Designing a minibinder against a RelE/StbE family toxin

A methionine on one of the target's helices offers a nonpolar foothold in a site otherwise rich in arginine, lysine and histidine. The target is a type II toxin-antitoxin mRNA interferase toxin of the RelE/StbE family, from a Myxococcales bacterium, and the binder has 94 residues. Every structure and binding outcome here is a computer prediction, not a measurement.

Target sequence: MNLTRRVQKQILKLPAHVQRKLLTWSRMVGKLGLEEVRKVPGWHDEPLVGPRRDSRSIRLSRAYRAMYRVVQDRGEEVVSVEEVNKHDY

Starting binder: MTEEEREARFRKAYAKIAEEILKRGLSGVERAEPTYEEDDDDAFLRARFKNAEGNVVLDLDLDEDDVESGEAIIDPLLAAIEVVTFSLSGVSLN

Predicted starting complex, target first:
């Protein structure tokens, strides 16, 4: 999983249980791949629309979501977490 | 849904998940006594699994999304079983 310095700072400000949920998701993806992890309904892995259409969101808790995209890194698909936000609604 | 109803649902989901973790993933580890936690935004059940030496080997936070996933989370969670309490500042996520 790839993280920018900005996103790393966002993550460190999150409640510990949200940080653990993101870590758990990352480990699941690393072990099983995104296709298998997307079958787990509680992650609510959904595509974004509009200007963020190359990105997807997952649900970390009732209040928090992470946005990610899949990028190529040295010939492999790598998850890049782009943002972690508090729920808008 | 009341706090009591939410907690009861979390504990039911935890019991099933914990049984599978201990049976398949963390043999020799004591079943944790979970605590119900709630902040301004979220509610979750926290369980800390300890080995015979008293060290935390898994710190598990189960919430409404895990209840929704039900059995579907068990095999993926076991695949990620070496999840321990880490600070993101000192540990790569990959």
């Amino acid at each position: 999983m790839n993280l920018t310095r900005r996103v790393q700072k966002q993550i460190l400000k999150l409640p510990a249980h949200v940080q653990r949920k993101l870590l758990t998701w990352s480990r699941m993806v690393g072990k099983l791949g995104l296709e298998e992890v997307r079958k787990v309904p509680g992650w609510h892995d959904e595509p974004l629309v509009g200007p963020r259409r190359d990105s997807r969101s997952i649900r970390l808790s009732r209040a928090y979501r992470a946005m990610y995209r899949v990028v190529q890194d040295r010939g492999e698909e790598v998850v890049s977490v782009e943002e972690v936000n508090k729920h808008d609604y | 849904m009341t706090e009591e109803e939410r907690e009861a649902r979390f504990r039911k989901a935890y019991a099933k998940i914990a049984e599978e973790i201990l049976k398949r993933g963390l043999s020799g580890v004591e079943r944790a006594e979970p605590t119900y936690e709630e902040d301004d935004d979220d509610a979750f059940l926290r369980a800390r699994f300890k080995n015979a030496e008293g060290n935390v080997v898994l710190d598990l936070d189960l919430d409404e999304d895990d209840v929704e996933s039900g059995e579907a989370i068990i095999d993926p969670l076991l695949a990620a079983i070496e999840v321990v309490t880490f600070s993101l500042s000192g540990v790569s996520l990959n």

In the starting model, the binder's third helix lies across target Arg27, Met28, Lys31, Leu32 and Val40. Acidic residues on its strands, loops and second helix meet target His17, Arg20, Lys21, His44, Arg59 and Lys86. Each mutant is made from the best design so far and compared with it.

1. The swap L77A lowers predicted affinity. Binder Leu77, in the third helix, rests against target Met28, which alanine hardly reaches. Neighbouring Ala80 also loses touch with target Arg27. Leucine's longer hydrocarbon side chain probably helps seat this helix, and it stays.

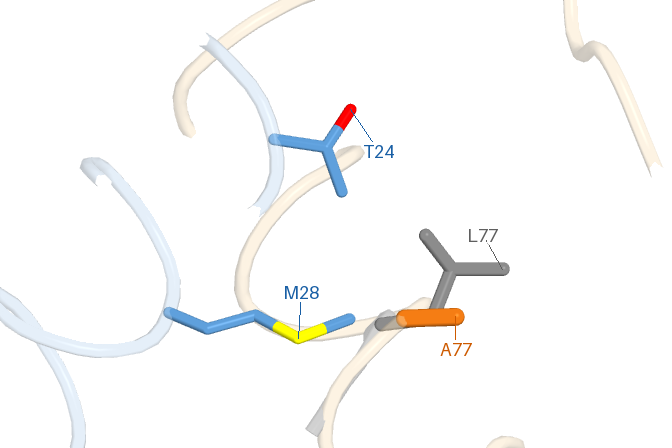
L77A beside target Thr24 and Met28, with the old side chain gray, the new one orange and target residues blue. Only one of the repeated predictions is pictured each time, with dashes for its possible hydrogen bonds; only those that persist from model to model count as bonds in the text.

2. With D39E and D61N together, predicted affinity is about the same. On the binder's first strand, the longer Glu39 hydrogen bonds to target His17, which aspartate only grazed. On the third strand, Asn61 replaces a salt bridge to target Arg20 with a hydrogen bond. Binder Asp41 meanwhile loses target Ala63 and Lys86. Gains and losses may cancel, and the pair is not kept.

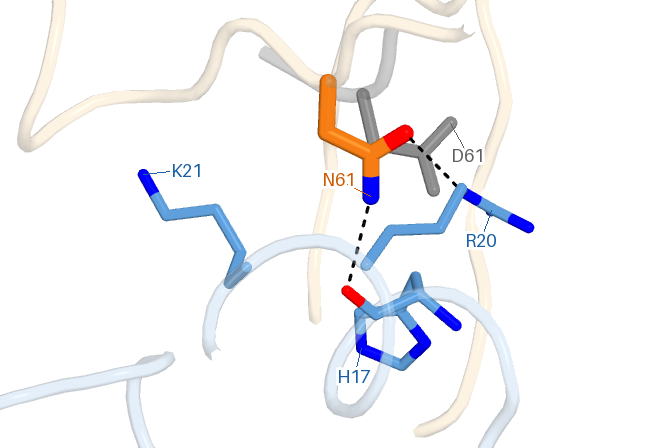
D61N with target His17, Arg20 and Lys21.

3. The mutant carrying S69D and S89I is expected to be a much weaker binder. Asp69, in the second helix, retains serine's hydrogen bond to the backbone of target Gly42, while loop position 89 has no lasting target contact in either form. Elsewhere, salt bridges to target Arg20 and Arg59 disappear, as does binder Glu68's hydrogen bond to target His44. Extra charge may disturb an already acidic helix, but neither swap can be blamed alone.

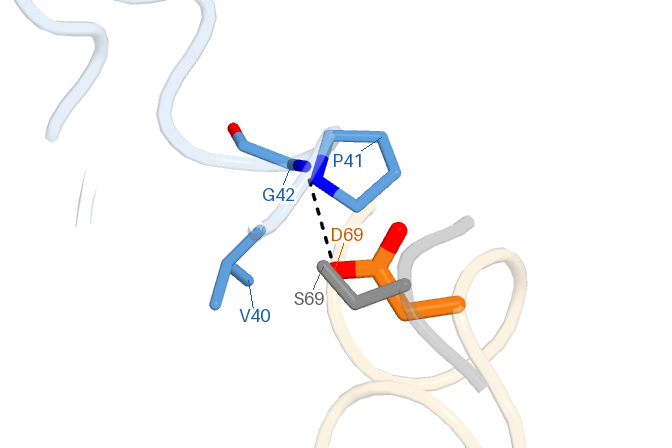
S69D near target Val40, Pro41 and Gly42.

4. Predicted affinity falls sharply with E82A, and the complex cannot be modelled with confidence. Binder Glu82 lies in the loop after the third helix and has no persistent contact with the target, so contacts do not explain the result. It might support the binder's fold or its general attraction to a basic surface.

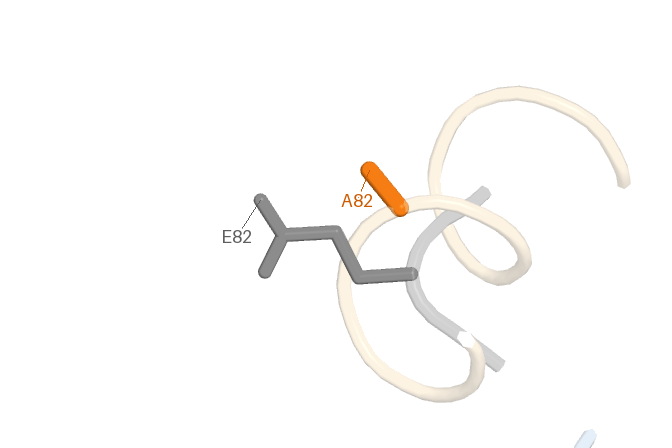
E82A, with the mutant laid onto the earlier design's pose and no target residue close enough to draw.

5. Combining D66E and L77F is predicted to destabilize the complex greatly, leaving no reliable binding geometry. Binder Asp66, in the second helix, had formed a salt bridge with target Lys21, and Leu77 had leaned on target Met28. Both replacements keep the general chemistry but add size. Fit may therefore matter, though we cannot tell at which position.

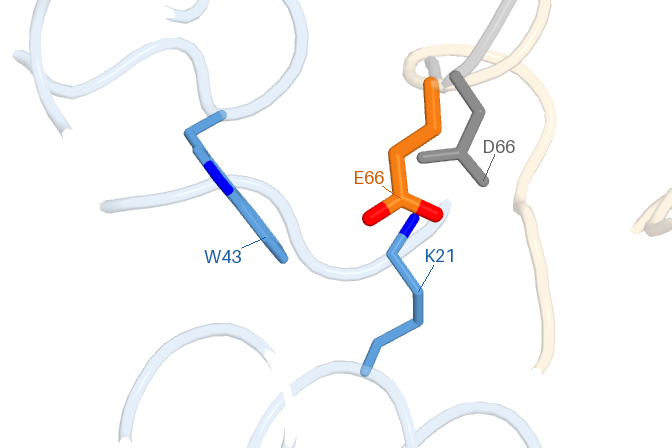
D66E near target Lys21 and Trp43, with the mutant laid onto the earlier design's pose.

6. D39Y leaves predicted affinity essentially unchanged. The binder's new tyrosine lies against target Pro15 and His17, which aspartate scarcely touched. As in mutant 2, however, binder Asp41 loses target Ala63 and Lys86. The larger side chain seems to trade old contacts for new ones, and Asp39 is retained.

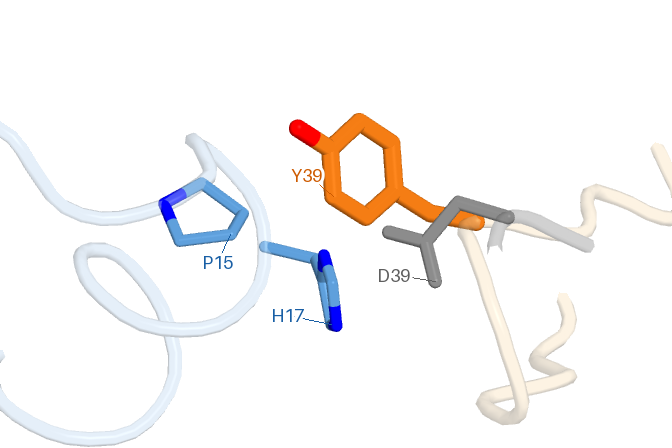
D39Y with target Pro15 and His17.

7. For E68F, predicted affinity is far lower. Binder Glu68, in the second helix, both touches target His44 and hydrogen bonds to it. Phenylalanine contacts His44 and target Pro41 but cannot make that bond. Binder Asp65 picks up a hydrogen bond to His44, while Asp59 loses its salt bridge to target Arg20. Added nonpolar contact appears a poor substitute for glutamate's polar tip.

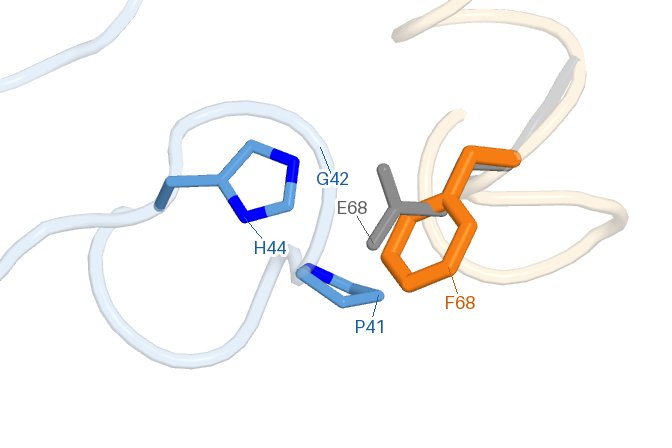
E68F beside target Pro41, Gly42 and His44.

8. Predicted affinity decreases steeply when D42E accompanies E68M. On the second strand, binder Asp42 hydrogen bonds to target His17 and Ser61 and to the backbone of Arg62 and Ala63. Glutamate keeps the backbone bonds but loses those to His17 and Ser61. Met68 makes no steady contact, giving up target His44. Binder Asp40 gains a hydrogen bond to target Tyr64, but either swap could account for the overall decline.

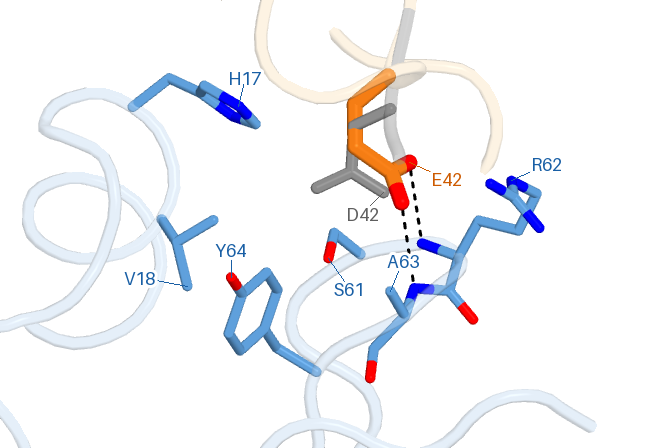
D42E among target His17, Val18, Ser61, Arg62, Ala63 and Tyr64.

9. E68I is expected to give a weaker binder. Isoleucine only brushes target Pro41 and His44, and binder Asp59 again loses its salt bridge to target Arg20. Like phenylalanine, this side chain has no way to replace glutamate's hydrogen bond, a likely part of the cost.

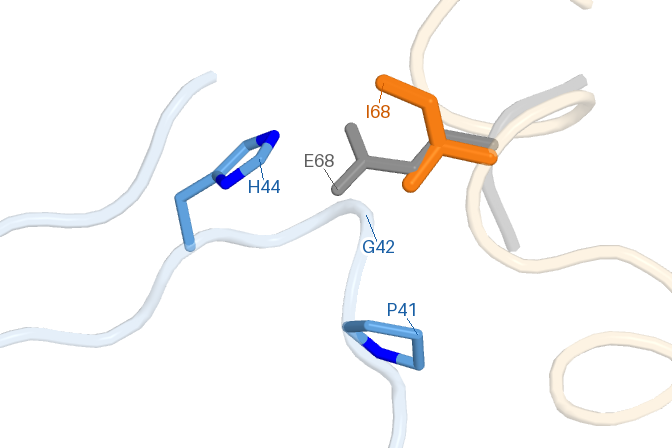
E68I beside target Pro41, Gly42 and His44.

10. Predicted affinity also falls with E68D. Aspartate preserves the charge but is one methylene shorter, and it holds no steady contact with target His44. Binder Glu64 loses its salt bridge to target Arg59 as well. Taken together, the swaps at position 68 suggest that it needs both a hydrogen-bonding group and enough length to deliver it.

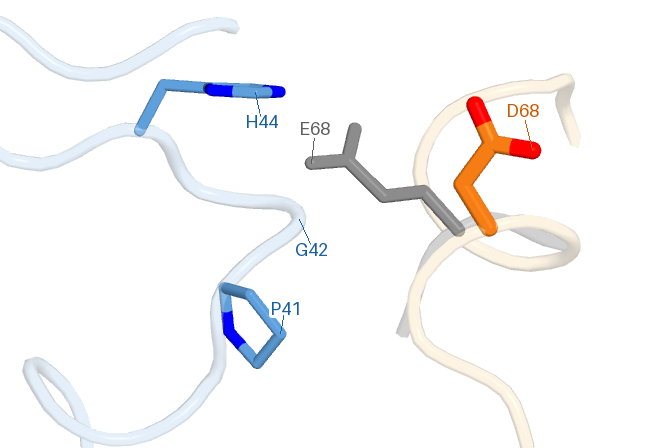
E68D beside target Pro41, Gly42 and His44.

11. A72V is predicted to destabilize the complex severely, and its placement on the target becomes uncertain. Binder Ala72, in the third helix, only skims target Val40 and Pro41. Valine might seem a way to fill that gap, but its branched side chain may crowd the interface or suit the helix less well. Without a trustworthy model, both remain guesses.

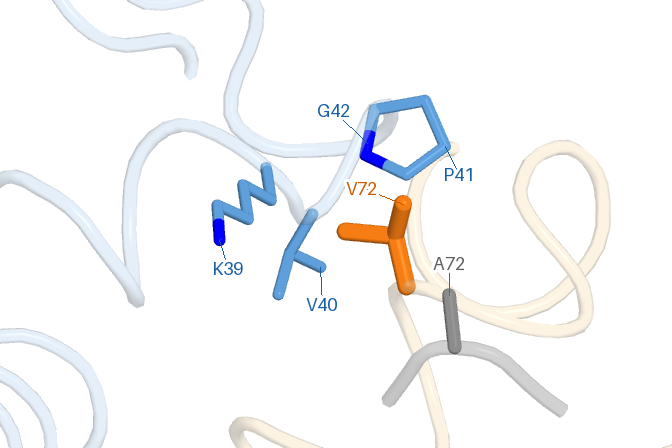
A72V near target Lys39, Val40, Pro41 and Gly42, with the mutant laid onto the earlier design's pose.

12. With S69M and A79V, predicted affinity is much lower, and no dependable arrangement of the complex emerges. Binder Ser69 had bonded to the backbone of target Gly42, and Ala79, in the third helix, had nestled against target Lys31 and Leu32. Methionine removes a hydroxyl and both swaps add bulk, so crowding is plausible at either position.

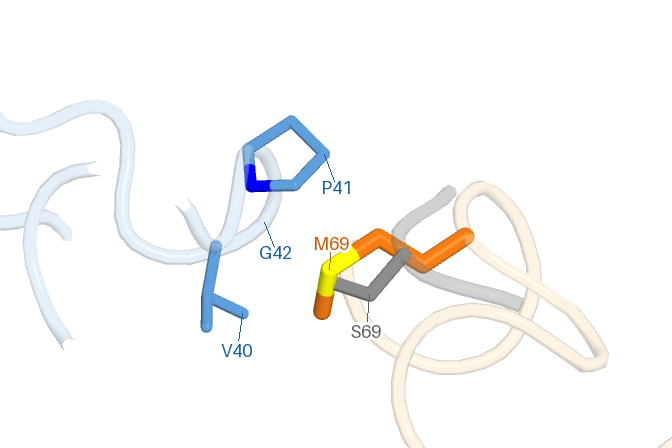
S69M near target Val40, Pro41 and Gly42.

13. Predicted affinity rises with A80L and F86Y. In the third helix, Ala80 touched target Arg27, whereas leucine reaches both Arg27 and Met28. Binder loop position 86 has no stable target contact as either phenylalanine or tyrosine. Binder Pro76 loses target Val40, and Ala79 loses target Leu32. Fuller coverage of the methionine is a reasonable explanation, although neither swap is tested alone. Both are carried forward in the new best design so far.

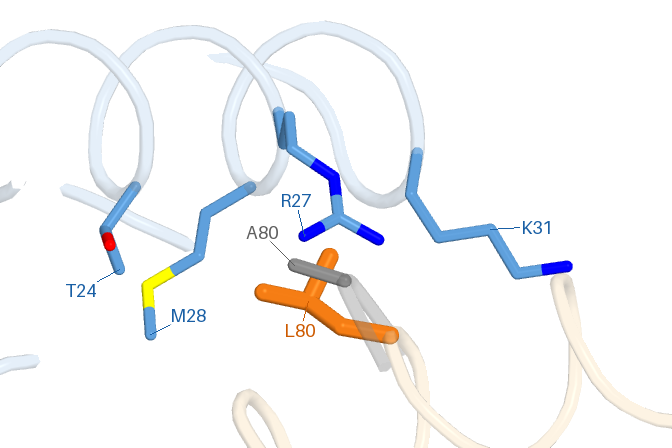
A80L with target Thr24, Arg27, Met28 and Lys31.

14. L93F makes little difference to predicted affinity. Binder Leu93, in the terminal loop, touched target Met1 in the starting model but has no consistent contact in the best design so far. Phenylalanine finds none either, which probably explains the neutral result. Leucine stays.

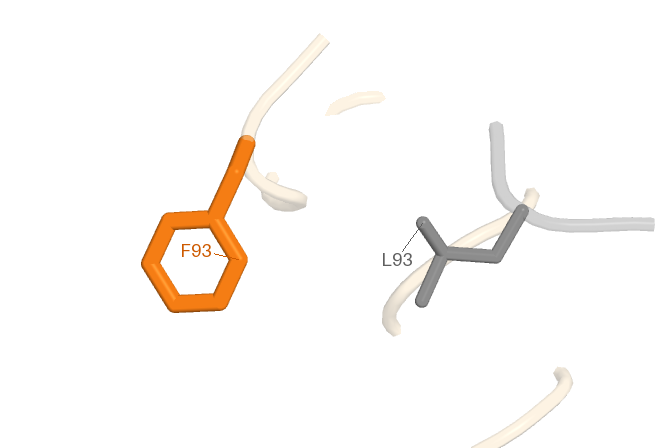
L93F, with the old binder laid onto the new pose and no target residue close enough to draw.

15. Predicted affinity holds about level with V91F. In the same binder loop, neither valine nor phenylalanine settles against the target. A larger hydrophobic side chain seems to offer little without a steady partner, and the swap is not kept.

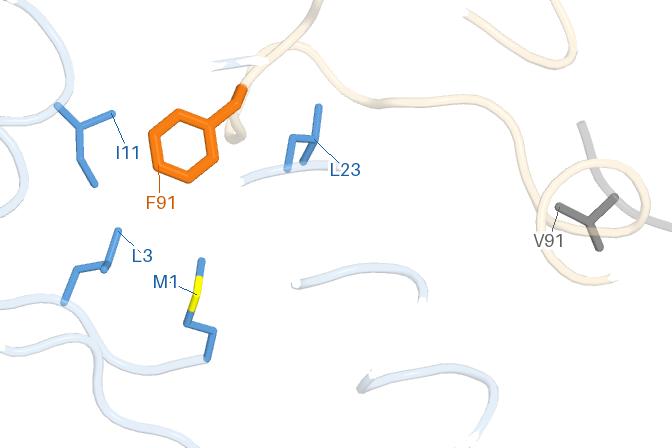
V91F near target Met1, Leu3, Ile11 and Leu23, with the old binder laid onto the new pose.

16. D61N, this time without D39E, increases predicted affinity. Binder Asp61 touched target His17 and formed a salt bridge with Arg20. The neutral asparagine hydrogen bonds to Arg20 and lies against target Lys21. Binder Asp39 now meets target His17, and Asp40 touches Pro15 and bonds to Tyr64, while Asp41 lets go of Ala63 and Lys86. Removing a charge may ease repulsion among the binder's clustered acids. The swap is kept. Mutant 2 differed in both its partner swap and its background, so the benefit may depend on context.

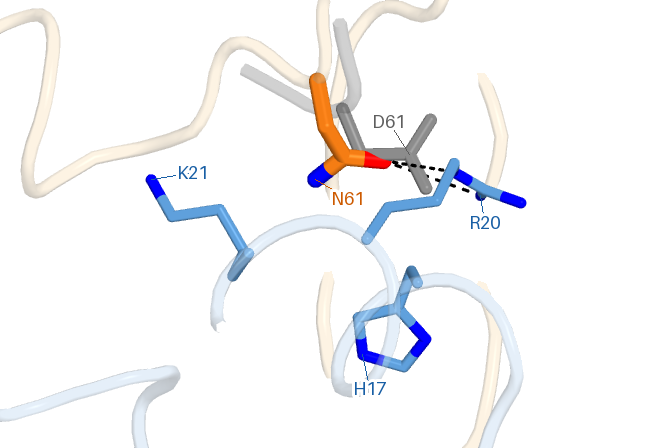
D61N with target His17, Arg20 and Lys21.

The best design overall carries D61N, A80L and F86Y. It is expected to be a much stronger binder than the starting design, and its interface is modelled with confidence.

Final binder: MTEEEREARFRKAYAKIAEEILKRGLSGVERAEPTYEEDDDDAFLRARFKNAEGNVVLDLNLDEDDVESGEAIIDPLLALIEVVTYSLSGVSLN

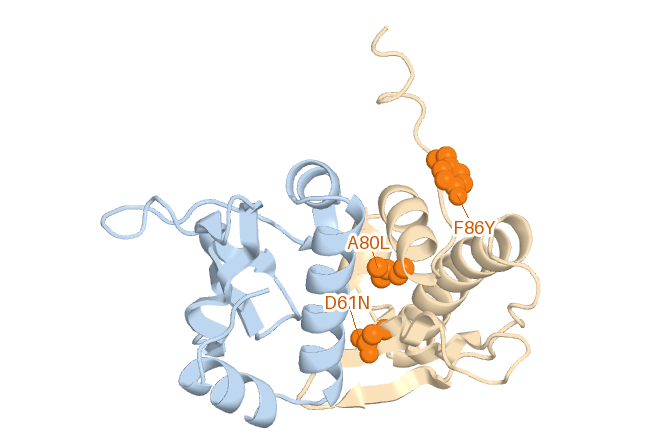
The whole final complex, with the target pale blue, the binder pale orange and side chains that differ from the start as orange spheres.

For this target, the predictions favor a nonpolar helix face flanked by well-placed polar groups. Binder Ile73, Pro76, Leu77 and Leu80 cover target Met28, with Ala79 against Lys31 and Leu32. On the polar side, they favor glutamate at binder position 68 for target His44 and, in the final background, asparagine at 61 for Arg20. The final model also uses binder Asp42 for target His17 and Ser61, Asp63 and Asp66 for Lys21, Asp65 for Arg59, and Ser69 for the Gly42 backbone.

The predictions argue against trimming binder Leu77 or Glu82 to alanine, putting valine at 72, and making position 68 shorter or nonpolar. Swaps at 42, 66, 69 and 79 call for caution, though they are seen only in pairs. Larger side chains at 39, 91 and 93 bring no predicted gain.